A Walk Through Predicted Binder Changes Against an SMI1/KNR4 Family Protein

The target is an SMI1/KNR4 family protein from Lachnospiraceae, possibly one domain of a longer chain.

Target sequence: MNIVKLIQNKPDLITYSPASLDLIRQAEKDLNVLFAKDYVEYVSSFGIAVFDGHELTGICDKKRLDVVCNTREERELNSFVPDDWYVVENAGIDGIVIWQDKTGRIYQSMPNGQKEYIANSLAEYLDKQ

Starting binder, a small designed protein and the first reference: NSPSSVERFRERRKYVRRRLKEELAKLGYPDQGIKIILLFASDPIADALRNMSQFPSIEDLVRKLLEAILNDPEFPSLQ

Backbone model:
């Protein structure tokens, strides 16, 4: 499923400005990661997206939803998580954080050091919710 | 399967955001202003929901959040 079509049809959608490729590549350099293709498509289209009680990270002026700030903060709190994952959503409760790797796989981490694969893509993750 | 704590929290956050949107609209805020306010309110909403047991009801939580938003000079106001 196309991530842009999935998100753009959500009721009460809140977005930011579409992010330029330059800003996206800078964020990758800042984190020393590669963003998955679907994450790049999502951020290119919306910057960030808030809908259905989700608050996805992205590229925006709000540090709370900025992917670089969020990933750096959560890496400090969850040092067991691989260096090549980036945060796509903080669940907001129980210290649960949602991550993605460069292939698009989605993982969940918990403060106790557990990490778990949960989806193959952003669209799959959001569709299961 | 019963909803997970994350799923339940997300549903409550969705509900609270909708209720705040409705109340701000009644007060005359335009749609774009409401979106900005709700984006700024993400942390206060999450904090209130994590402490939901301290409120008599979710509607009391909504009212207290709205009051906090309207009285806080850090939040965007009507133009």
């Amino acid at each position: 499923m196309n991530i842009v079509k999935l998100i753009q049809n959500k009721p009460d959608l809140i977005t930011y400005s579409p992010a330029s490729l330059d800003l996206i590549r800078q964020a990758e350099k800042d984190l020393n990661v590669l963003f998955a293709k679907d994450y790049v498509e999502y951020v290119s289209s919306f910057g960030i997206a808030v809908f259905d009680g989700h608050e996805l990270t992205g590229i925006c002026d709000k540090k709370r939803l900025d992917v670089v700030c969020n990933t750096r903060e959560e890496r400090e709190l969850n040092s067991f998580v691989p260096d090549d994952w980036y945060v796509v959503e903080n669940a907001g409760i129980d210290g649960i954080v949602i991550w993605q790797d460069k292939t698009g796989r989605i993982y969940q981490s918990m403060p106790n050091g557990q990490k778990e694969y949960i989806a193959n893509s952003l669209a799959e993750y959001l569709d299961k919710q | 399967n019963s909803p997970s704590s994350v799923e339940r929290f997300r549903e409550r956050r969705k509900y609270v955001r909708r209720r705040l949107k409705e109340e701000l609209a009644k007060l005359g805020y335009p749609d774009q202003g409401i979106k900005i306010i709700l984006l700024f309110a993400s942390d206060p909403i999450a904090d209130a929901l994590r402490n939901m047991s301290q409120f008599p009801s979710i509607e009391d939580l909504v009212r207290k959040l709205l009051e906090a938003i309207l009285n806080d000079p850090e939040f965007p106001s009507l133009q």

Nobody measured binding here; the structures, and every effect described below, were computed by a structure prediction model.

The first round made two changes in the binder's first helix, R10N and R17F. Once they were introduced, the interaction between this binder and the target was predicted to weaken greatly, so the reference stayed as it was. In the reference, the binder's Arg10 packed on the target's Gly53 and His54 and hydrogen-bonded to His54 and Gln129, while Arg17 packed on Val50 and formed a salt bridge with Glu55. With both changes in place, the model found no reliable placement for the binder, so no new contacts can be read. A likely factor is the loss of two positive charges, one of them paired with an acidic residue, but the round cannot say which change did the harm.

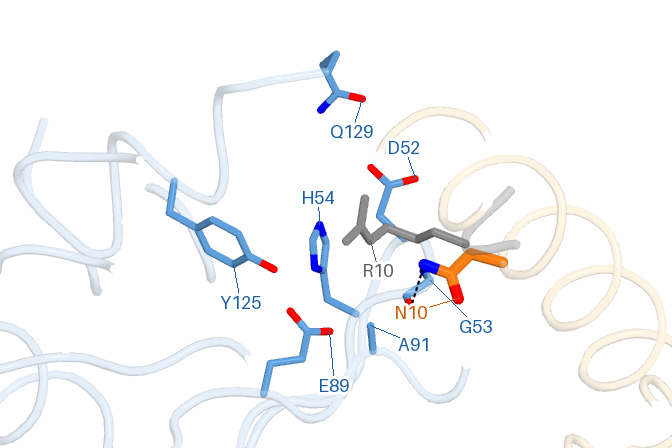
Close-up of R10N, with the old side chain in gray, the new one in orange and the target's residues, including Gly53, His54 and Gln129, in blue. Only one of the repeated predictions is pictured each time, with dashes for its possible hydrogen bonds; only those that persist from model to model count as bonds in the text.

The next round made one change, F9P, also in the first helix. On the matter of F9P, binding was predicted to suffer badly, and the reference was kept. Phe9 had packed on the target's Gly92 and Ile93, a loop stretch that offers a nonpolar surface. Again the model gave no dependable pose, so what Pro9 would touch is unknown. The probable reason is twofold: proline lacks the large aromatic ring, and it fits poorly inside a helix.

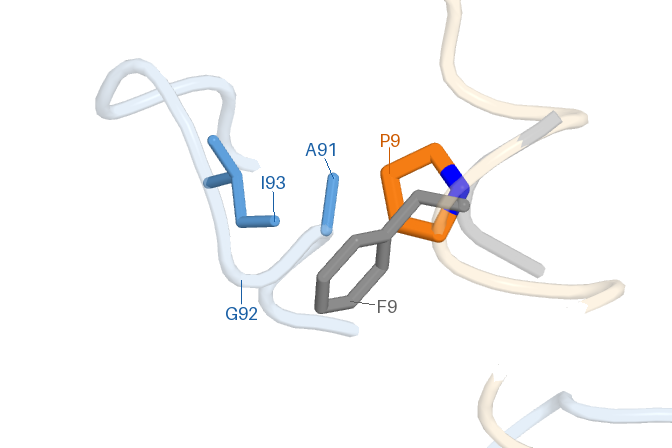
Close-up of F9P, with the target's Ala91, Gly92 and Ile93.

R13K followed, at a first-helix position facing the target's Gly53 and Glu55. With R13K, the binder likely ranked alongside the reference, which was not replaced. Arg13 had hydrogen-bonded to the backbone of Gly53, packed on Gly53 and Glu55, and formed a salt bridge with Glu55. Lys13 kept the hydrogen bond, the salt bridge and the packing on Gly53, losing only the packing on Glu55. The inference is that a positive charge beside Glu55 is what counts here, and lysine supplies it as arginine does.

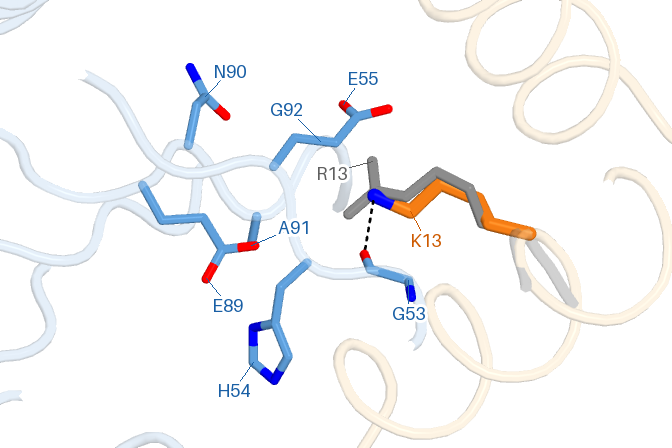
Close-up of R13K, with the target's Gly53, Glu55 and neighboring residues.

The following round paired F9S with R13W. F9S and R13W, applied to this binder, were predicted to yield a far looser binder of the target, and the reference stood. Phe9's packing on Gly92 and Ile93 and Arg13's salt bridge with Glu55 were both at stake, and no trustworthy pose emerged to show what replaced them. Serine is small and polar where a large nonpolar ring had been, and tryptophan carries no charge to pair with Glu55. Either loss could plausibly contribute, and the round does not separate them.

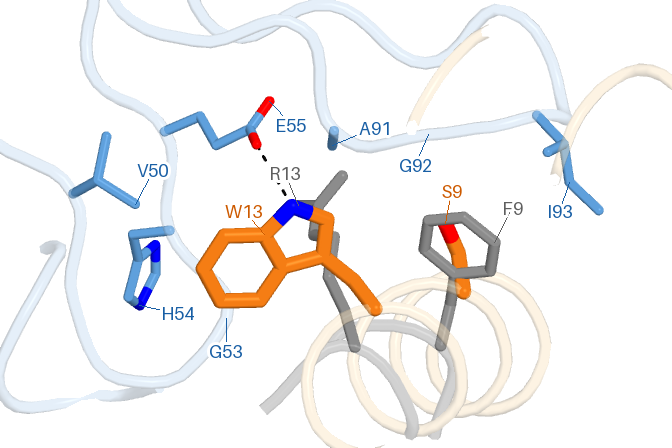
Close-up of R13W and F9S, with the target's Gly53, Glu55, Gly92 and Ile93 among the residues drawn.

R13Y and R17L came next, again both in the first helix. Once they were introduced, the interaction between this binder and the target was predicted to weaken, and the reference was retained. Tyr13 still packed on the target's Gly53 and Glu55 and hydrogen-bonded to Glu55, but the salt bridge was gone. Leu17 made only slight contact with Ile14 and Val50, and gave up Arg17's salt bridge with Glu55. Elsewhere, the binder's Lys14 lost its salt bridge with Asp52. The likeliest reading is that too little charge remained opposite the target's acidic residues, though the two changes cannot be judged apart.

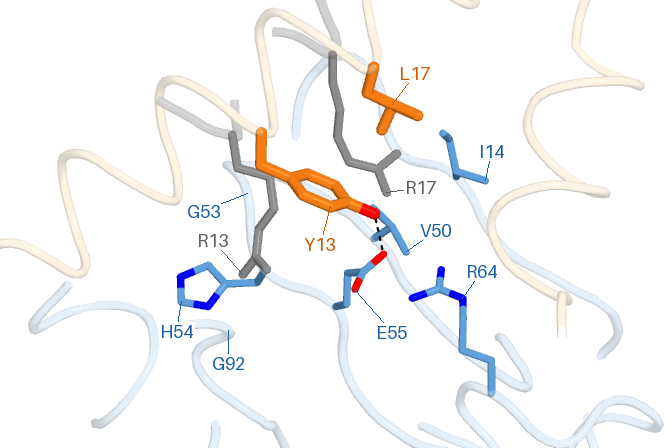
Close-up of R13Y and R17L, with the target's Ile14, Val50, Gly53 and Glu55 among the residues drawn.

Another round combined V6L, near the start of the first helix, with R50E in the second. On the matter of V6L and R50E, binding was predicted to suffer, so neither was carried forward. Val6 had packed on the target's Ala91 and Ile96; Leu6 kept both and added Ile93. Arg50 had hydrogen-bonded to the backbone of Gly92, whereas Glu50 merely grazed that residue. Binder Arg13 gained a salt bridge with Glu89, and Lys35 lost its packing on Ile14. The reversed charge at position 50 may be the weak point, since the contacts at position 6 did not shrink, but the pair was never split.

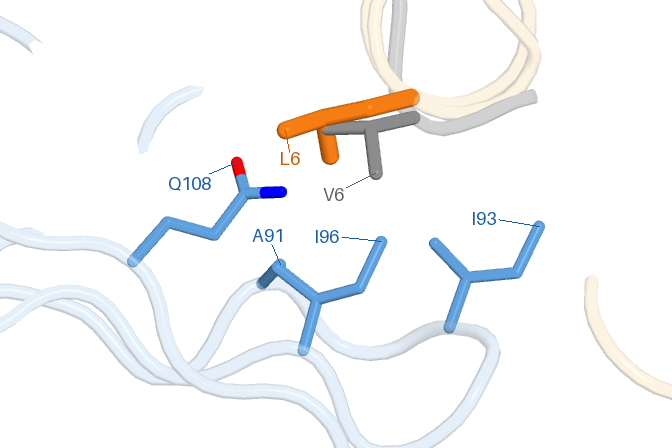
Close-up of V6L, with the target's Ala91, Ile93, Ile96 and Gln108.

The second helix was also the site of R50Q and M52I. With R50Q and M52I, the binder likely ranked alongside the reference, which remained in place. Gln50 made the same hydrogen bond to the backbone of the target's Gly92 that Arg50 had made. Residue 52 had no lasting contact with the target as methionine or as isoleucine. A neutral polar side chain was apparently enough at position 50, which fits a partner that is backbone rather than an acidic side chain.

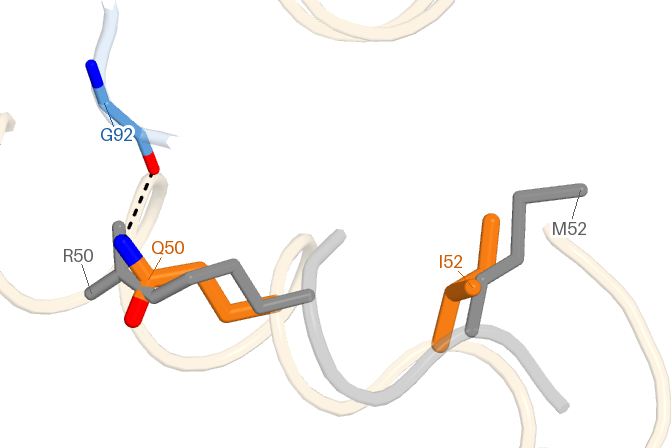
Close-up of R50Q and M52I, with the target's Gly92.

Two first-helix changes, R12N and R17Y, made up the next round. Applied to this binder, they were predicted to yield a far tighter binder of the target, and both were carried into a new reference. Arg17 had packed on Val50 and paired with Glu55. Tyr17 packed on Ile14 as well as Val50, and replaced the salt bridge with a hydrogen bond to Glu55. Residue 12 had no steady target contact before or after. Elsewhere, the binder's Arg13 gained a salt bridge with Glu89, Lys21 gained packing on Asp12, and the backbone of Ser42 hydrogen-bonded to Arg64, while Arg50 lost its bond to Gly92. Tyrosine probably suits position 17 because it joins an aromatic ring to a polar group, a pairing that neither phenylalanine nor leucine offers. R12N was not tested alone, so its share is unknown.

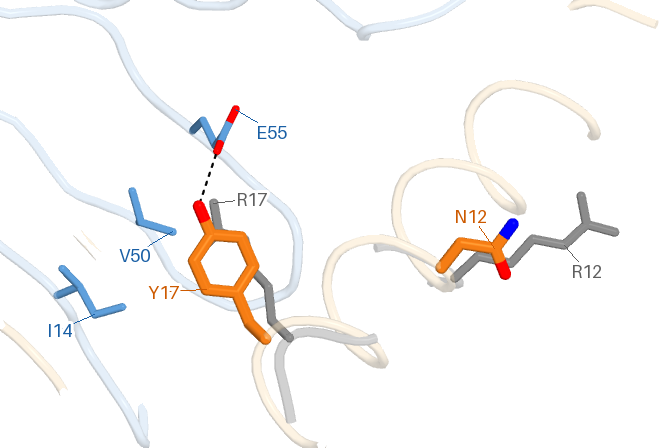
Close-up of R17Y and R12N, with the target's Ile14, Val50 and Glu55.

The next change, A46L, lay in the second helix near the target's Arg64. Once A46L was introduced, the interaction between this binder and the target was predicted to strengthen, and the change joined the reference. Both Ala46 and Leu46 packed on Arg64, so the partner did not change. Binder Arg50 regained its hydrogen bond to the backbone of Gly92, and Arg13 lost its salt bridge with Glu89. The likely gain is one of size: leucine has more nonpolar surface than alanine to lay against Arg64.

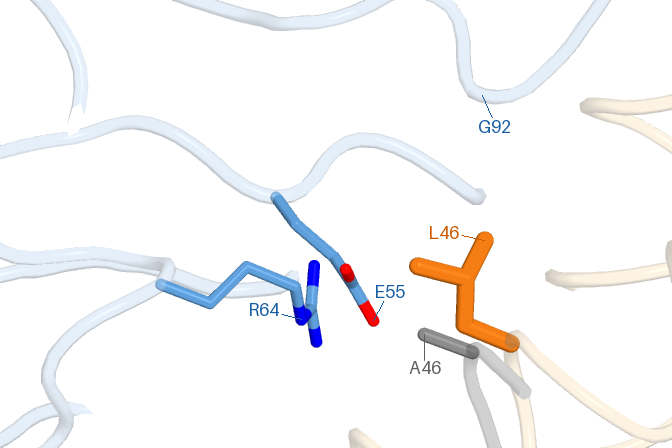
Close-up of A46L, with the target's Glu55, Arg64 and Gly92.

S77G fell in the loop near the end of the binder. On the matter of S77G, binding was predicted to be essentially unaffected, and the reference was left alone. Neither Ser77 nor Gly77 held any steady contact with the target. Binder Lys35 lost its packing on Ile14, with no evident cost. A change this far from the target would be expected to matter little.

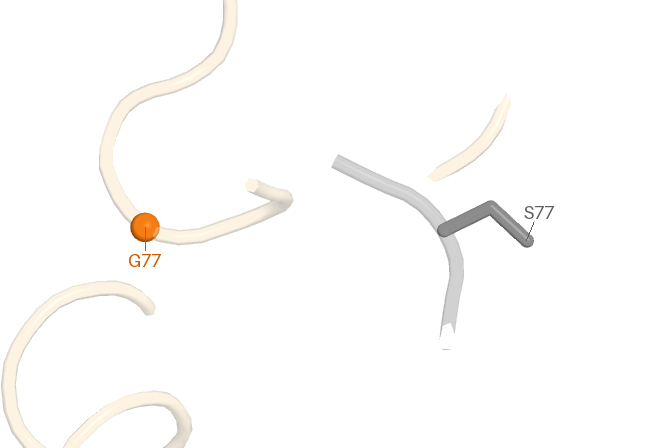
Close-up of S77G, with the old binder laid onto the new pose and no target residue close enough to be drawn.

In the first helix, S5P was then tried together with E23K. With S5P and E23K, the binder likely ranked about level with the reference, which was kept. Ser5 had hydrogen-bonded to the target's Asp94; Pro5 lost that bond and only brushed Ile93 and Asp94. Residue 23 touched nothing steadily in either form. Val6 gained packing on Ile93, which may have made up for the lost bond.

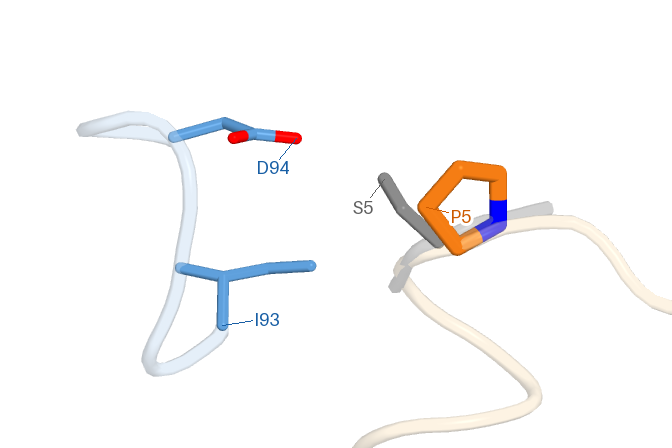
Close-up of S5P, with the target's Ile93 and Asp94.

Position 46 came up again with L46W. L46W, applied to this binder, was predicted to yield a binder of the target roughly equivalent to the reference, so Leu46 stayed. Leu46 packed on Arg64; Trp46 packed on Arg64, Asn90 and Gly92. Binder Ser5 also gained packing on Ile93, and Phe9 on Ala91, but Arg13 came close to Arg64, which carries the same charge. That repulsion may have offset the wider contact, and a large nonpolar side chain of either shape seems acceptable here.

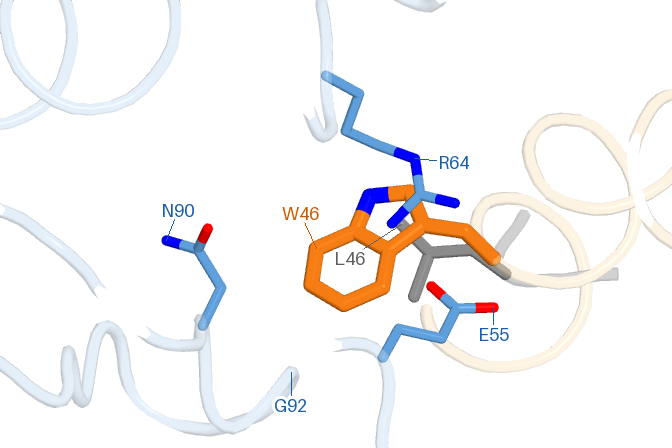
Close-up of L46W, with the target's Glu55, Arg64, Asn90 and Gly92.

D43F was a change in the second helix, opposite two basic target residues. Once D43F was introduced, the interaction between this binder and the target was predicted to weaken, and Asp43 was retained. Asp43 had formed salt bridges with Lys62 and Arg64 and packed on Arg64. Phe43 kept only the packing. Binder Phe40 gained packing on Lys62 and Arg50 on Gly92, while Ser42's backbone lost its hydrogen bond to Arg64. Losing the negative charge between two positive residues is the probable cause.

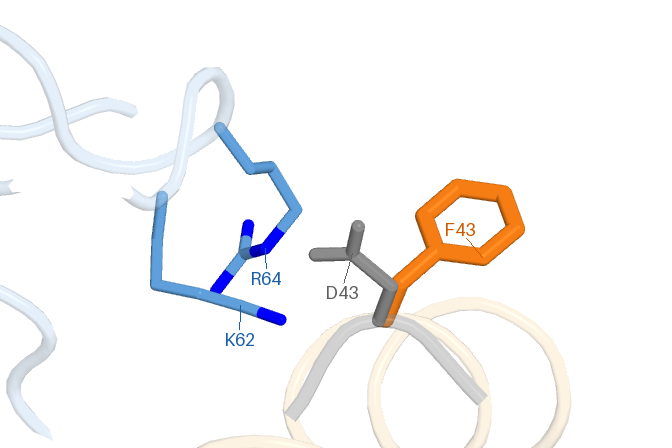
Close-up of D43F, with the target's Lys62 and Arg64.

K35I also lay in the second helix. On the matter of K35I, binding was predicted to hold about steady, and the reference did not change. Lys35 and Ile35 both packed on the target's Ile14, and binder Arg10 lost its packing on Gln129. Since Lys35 had no charged partner, giving up its charge probably cost little.

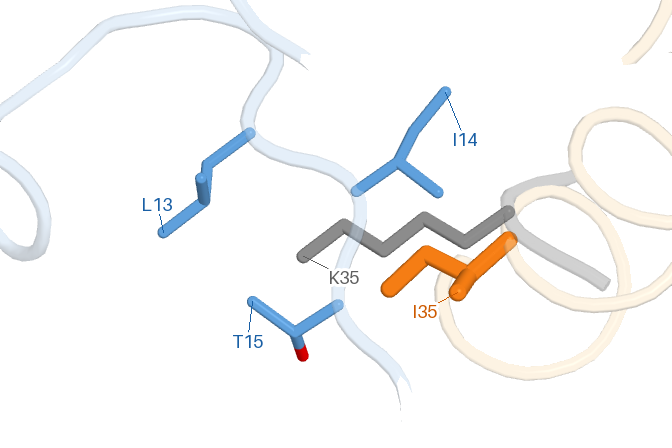
Close-up of K35I, with the target's Leu13, Ile14 and Thr15.

R50Q returned in the newer background, this time with S53G. With R50Q and S53G, the binder likely ranked alongside the reference, which stayed put. Gln50 again reproduced Arg50's hydrogen bond to the backbone of Gly92, and residue 53 had no steady contact in either form. Lys35 gained a hydrogen bond to the backbone of Leu13. As before, a neutral polar side chain appeared sufficient at position 50.

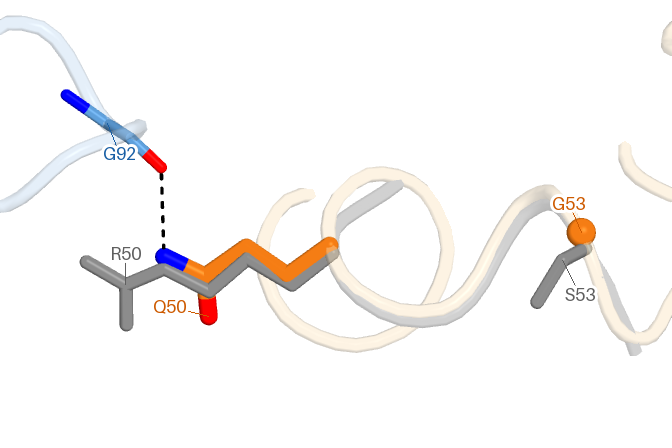
Close-up of R50Q and S53G, with the target's Gly92.

K21H altered the far end of the first helix's contact surface. K21H, applied to this binder, was predicted to yield a binder of the target much like the reference, so Lys21 was kept. Lys21 had packed on Asp12 and formed a salt bridge with it; His21 scarcely reached that residue. Lys35 gained packing on Leu13 and a hydrogen bond to its backbone, which may have compensated. The salt bridge to Asp12 therefore looks helpful at most, not essential.

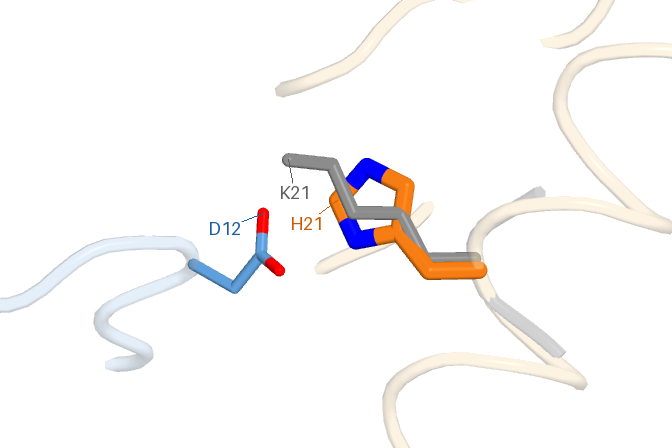
Close-up of K21H, with the target's Asp12.

L39I exchanged one nonpolar side chain for another in the second helix. Once L39I was introduced, the interaction between this binder and the target was predicted to persist nearly unaltered, and the reference was unchanged. Leu39 packed on Tyr16; Ile39 packed on Tyr16, Ile14 and Ile48. Tyr17 gained packing on Glu55, Leu46 gained packing on Gly92, and Phe40's backbone hydrogen-bonded to Lys62, while Arg10 lost its packing on Gln129. Similar size and polarity probably explain the even result, though the contacts do not show why the added ones brought no benefit.

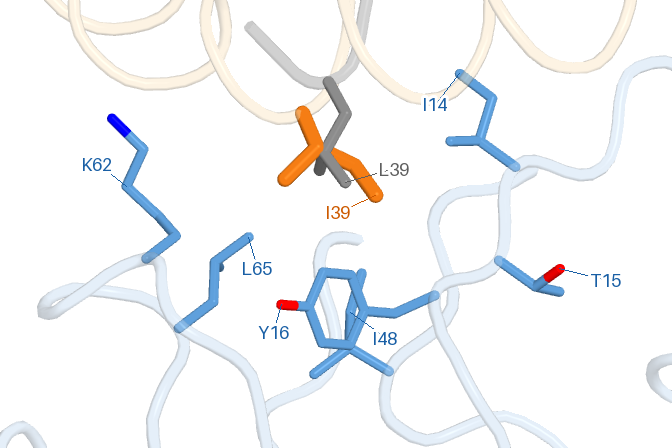
Close-up of L39I, with the target's Ile14, Tyr16 and Ile48 among the residues drawn.

S42W and D43Y changed two neighbors in the second helix. On the matter of S42W and D43Y, binding was predicted to suffer badly, and both were dropped. Trp42 packed on Arg64 but replaced the hydrogen bond from Ser42's backbone. Tyr43 had no steady contact, so Asp43's salt bridges with Lys62 and Arg64 vanished, and Leu46 lost its packing on Arg64. New contacts from Arg13 to Glu89, and from Tyr17 to Glu55 and Arg64, did not make up the difference. The missing negative charge at position 43 is a likely contributor, but the share due to Trp42 cannot be isolated.

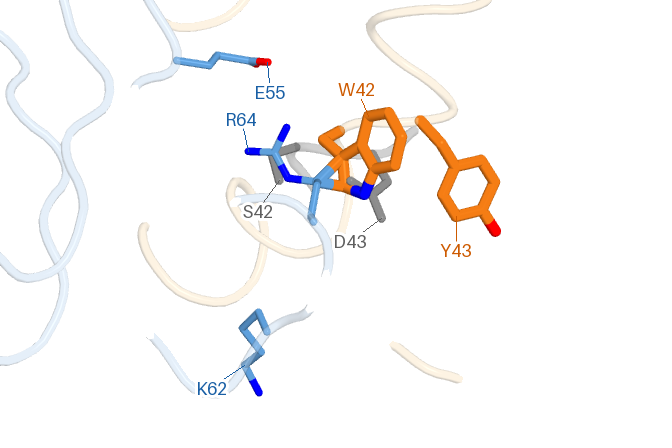
Close-up of S42W and D43Y, with the target's Glu55, Lys62 and Arg64.

K21Q, in the first helix, was joined with S42E, in the second. With K21Q and S42E, the binder likely ranked below the reference, which was retained. Gln21 still packed on Asp12 but lost the salt bridge. Glu42 gave up the backbone hydrogen bond to Arg64, gained salt bridges with Lys62 and Arg64 and packing on Lys62 and Leu65, yet sat close to the like-charged Glu55. Lys35 gained a hydrogen bond to Leu13's backbone. Repulsion from Glu55 may have outweighed the new pairings, but the contacts do not settle the matter, nor do they separate the two changes.

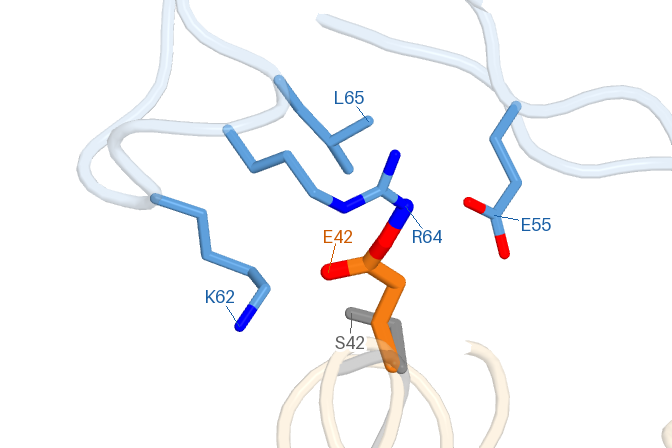
Close-up of S42E, with the target's Glu55, Lys62, Arg64 and Leu65.

The best design overall was therefore the starting binder with R12N, R17Y and A46L, predicted to bind far better than the start.

Final binder sequence: NSPSSVERFRENRKYVYRRLKEELAKLGYPDQGIKIILLFASDPILDALRNMSQFPSIEDLVRKLLEAILNDPEFPSLQ

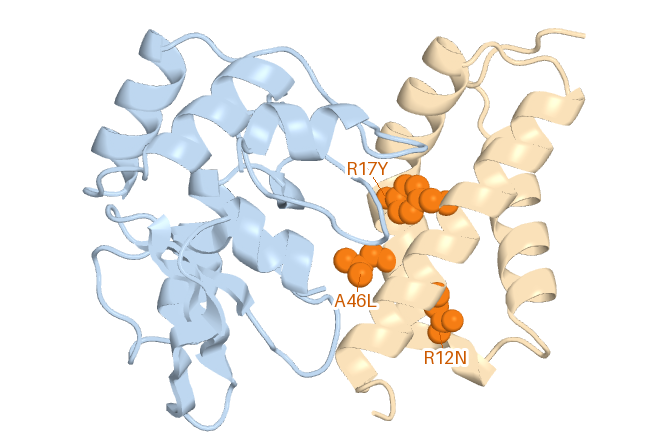
The whole final complex, with the target in pale blue, the binder in pale orange and the side chains that differ from the start as orange spheres.

Taken together, the predictions favor a binder whose first helix meets the target's acidic loop with matching charge. Position 13 wants a positive side chain near Glu55, and lysine serves as well as arginine. Position 17 appears to want tyrosine, which packs on Ile14 and Val50 while hydrogen-bonding to Glu55; phenylalanine and leucine fared poorly there, though always alongside another change. Position 9 favors a large aromatic side chain against Gly92 and Ile93, with proline clearly disfavored and serine doubtful. Arg10 is best kept, though its replacement was never tested alone.

On the second helix, position 43 should stay negative to face Lys62 and Arg64, and position 46 should be large and nonpolar against Arg64. Position 42 is best left as serine, with the caution that both replacements came with partners. Positions 35 and 39 accept nonpolar side chains near Ile14 and Tyr16, and position 50 needs only a polar group that can reach Gly92's backbone; a negative charge there is suspect. Position 21 tolerates histidine. What the predictions most consistently advise against is removing a charge that faces an opposite charge at positions 13 and 43, or breaking up the nonpolar contact at position 9.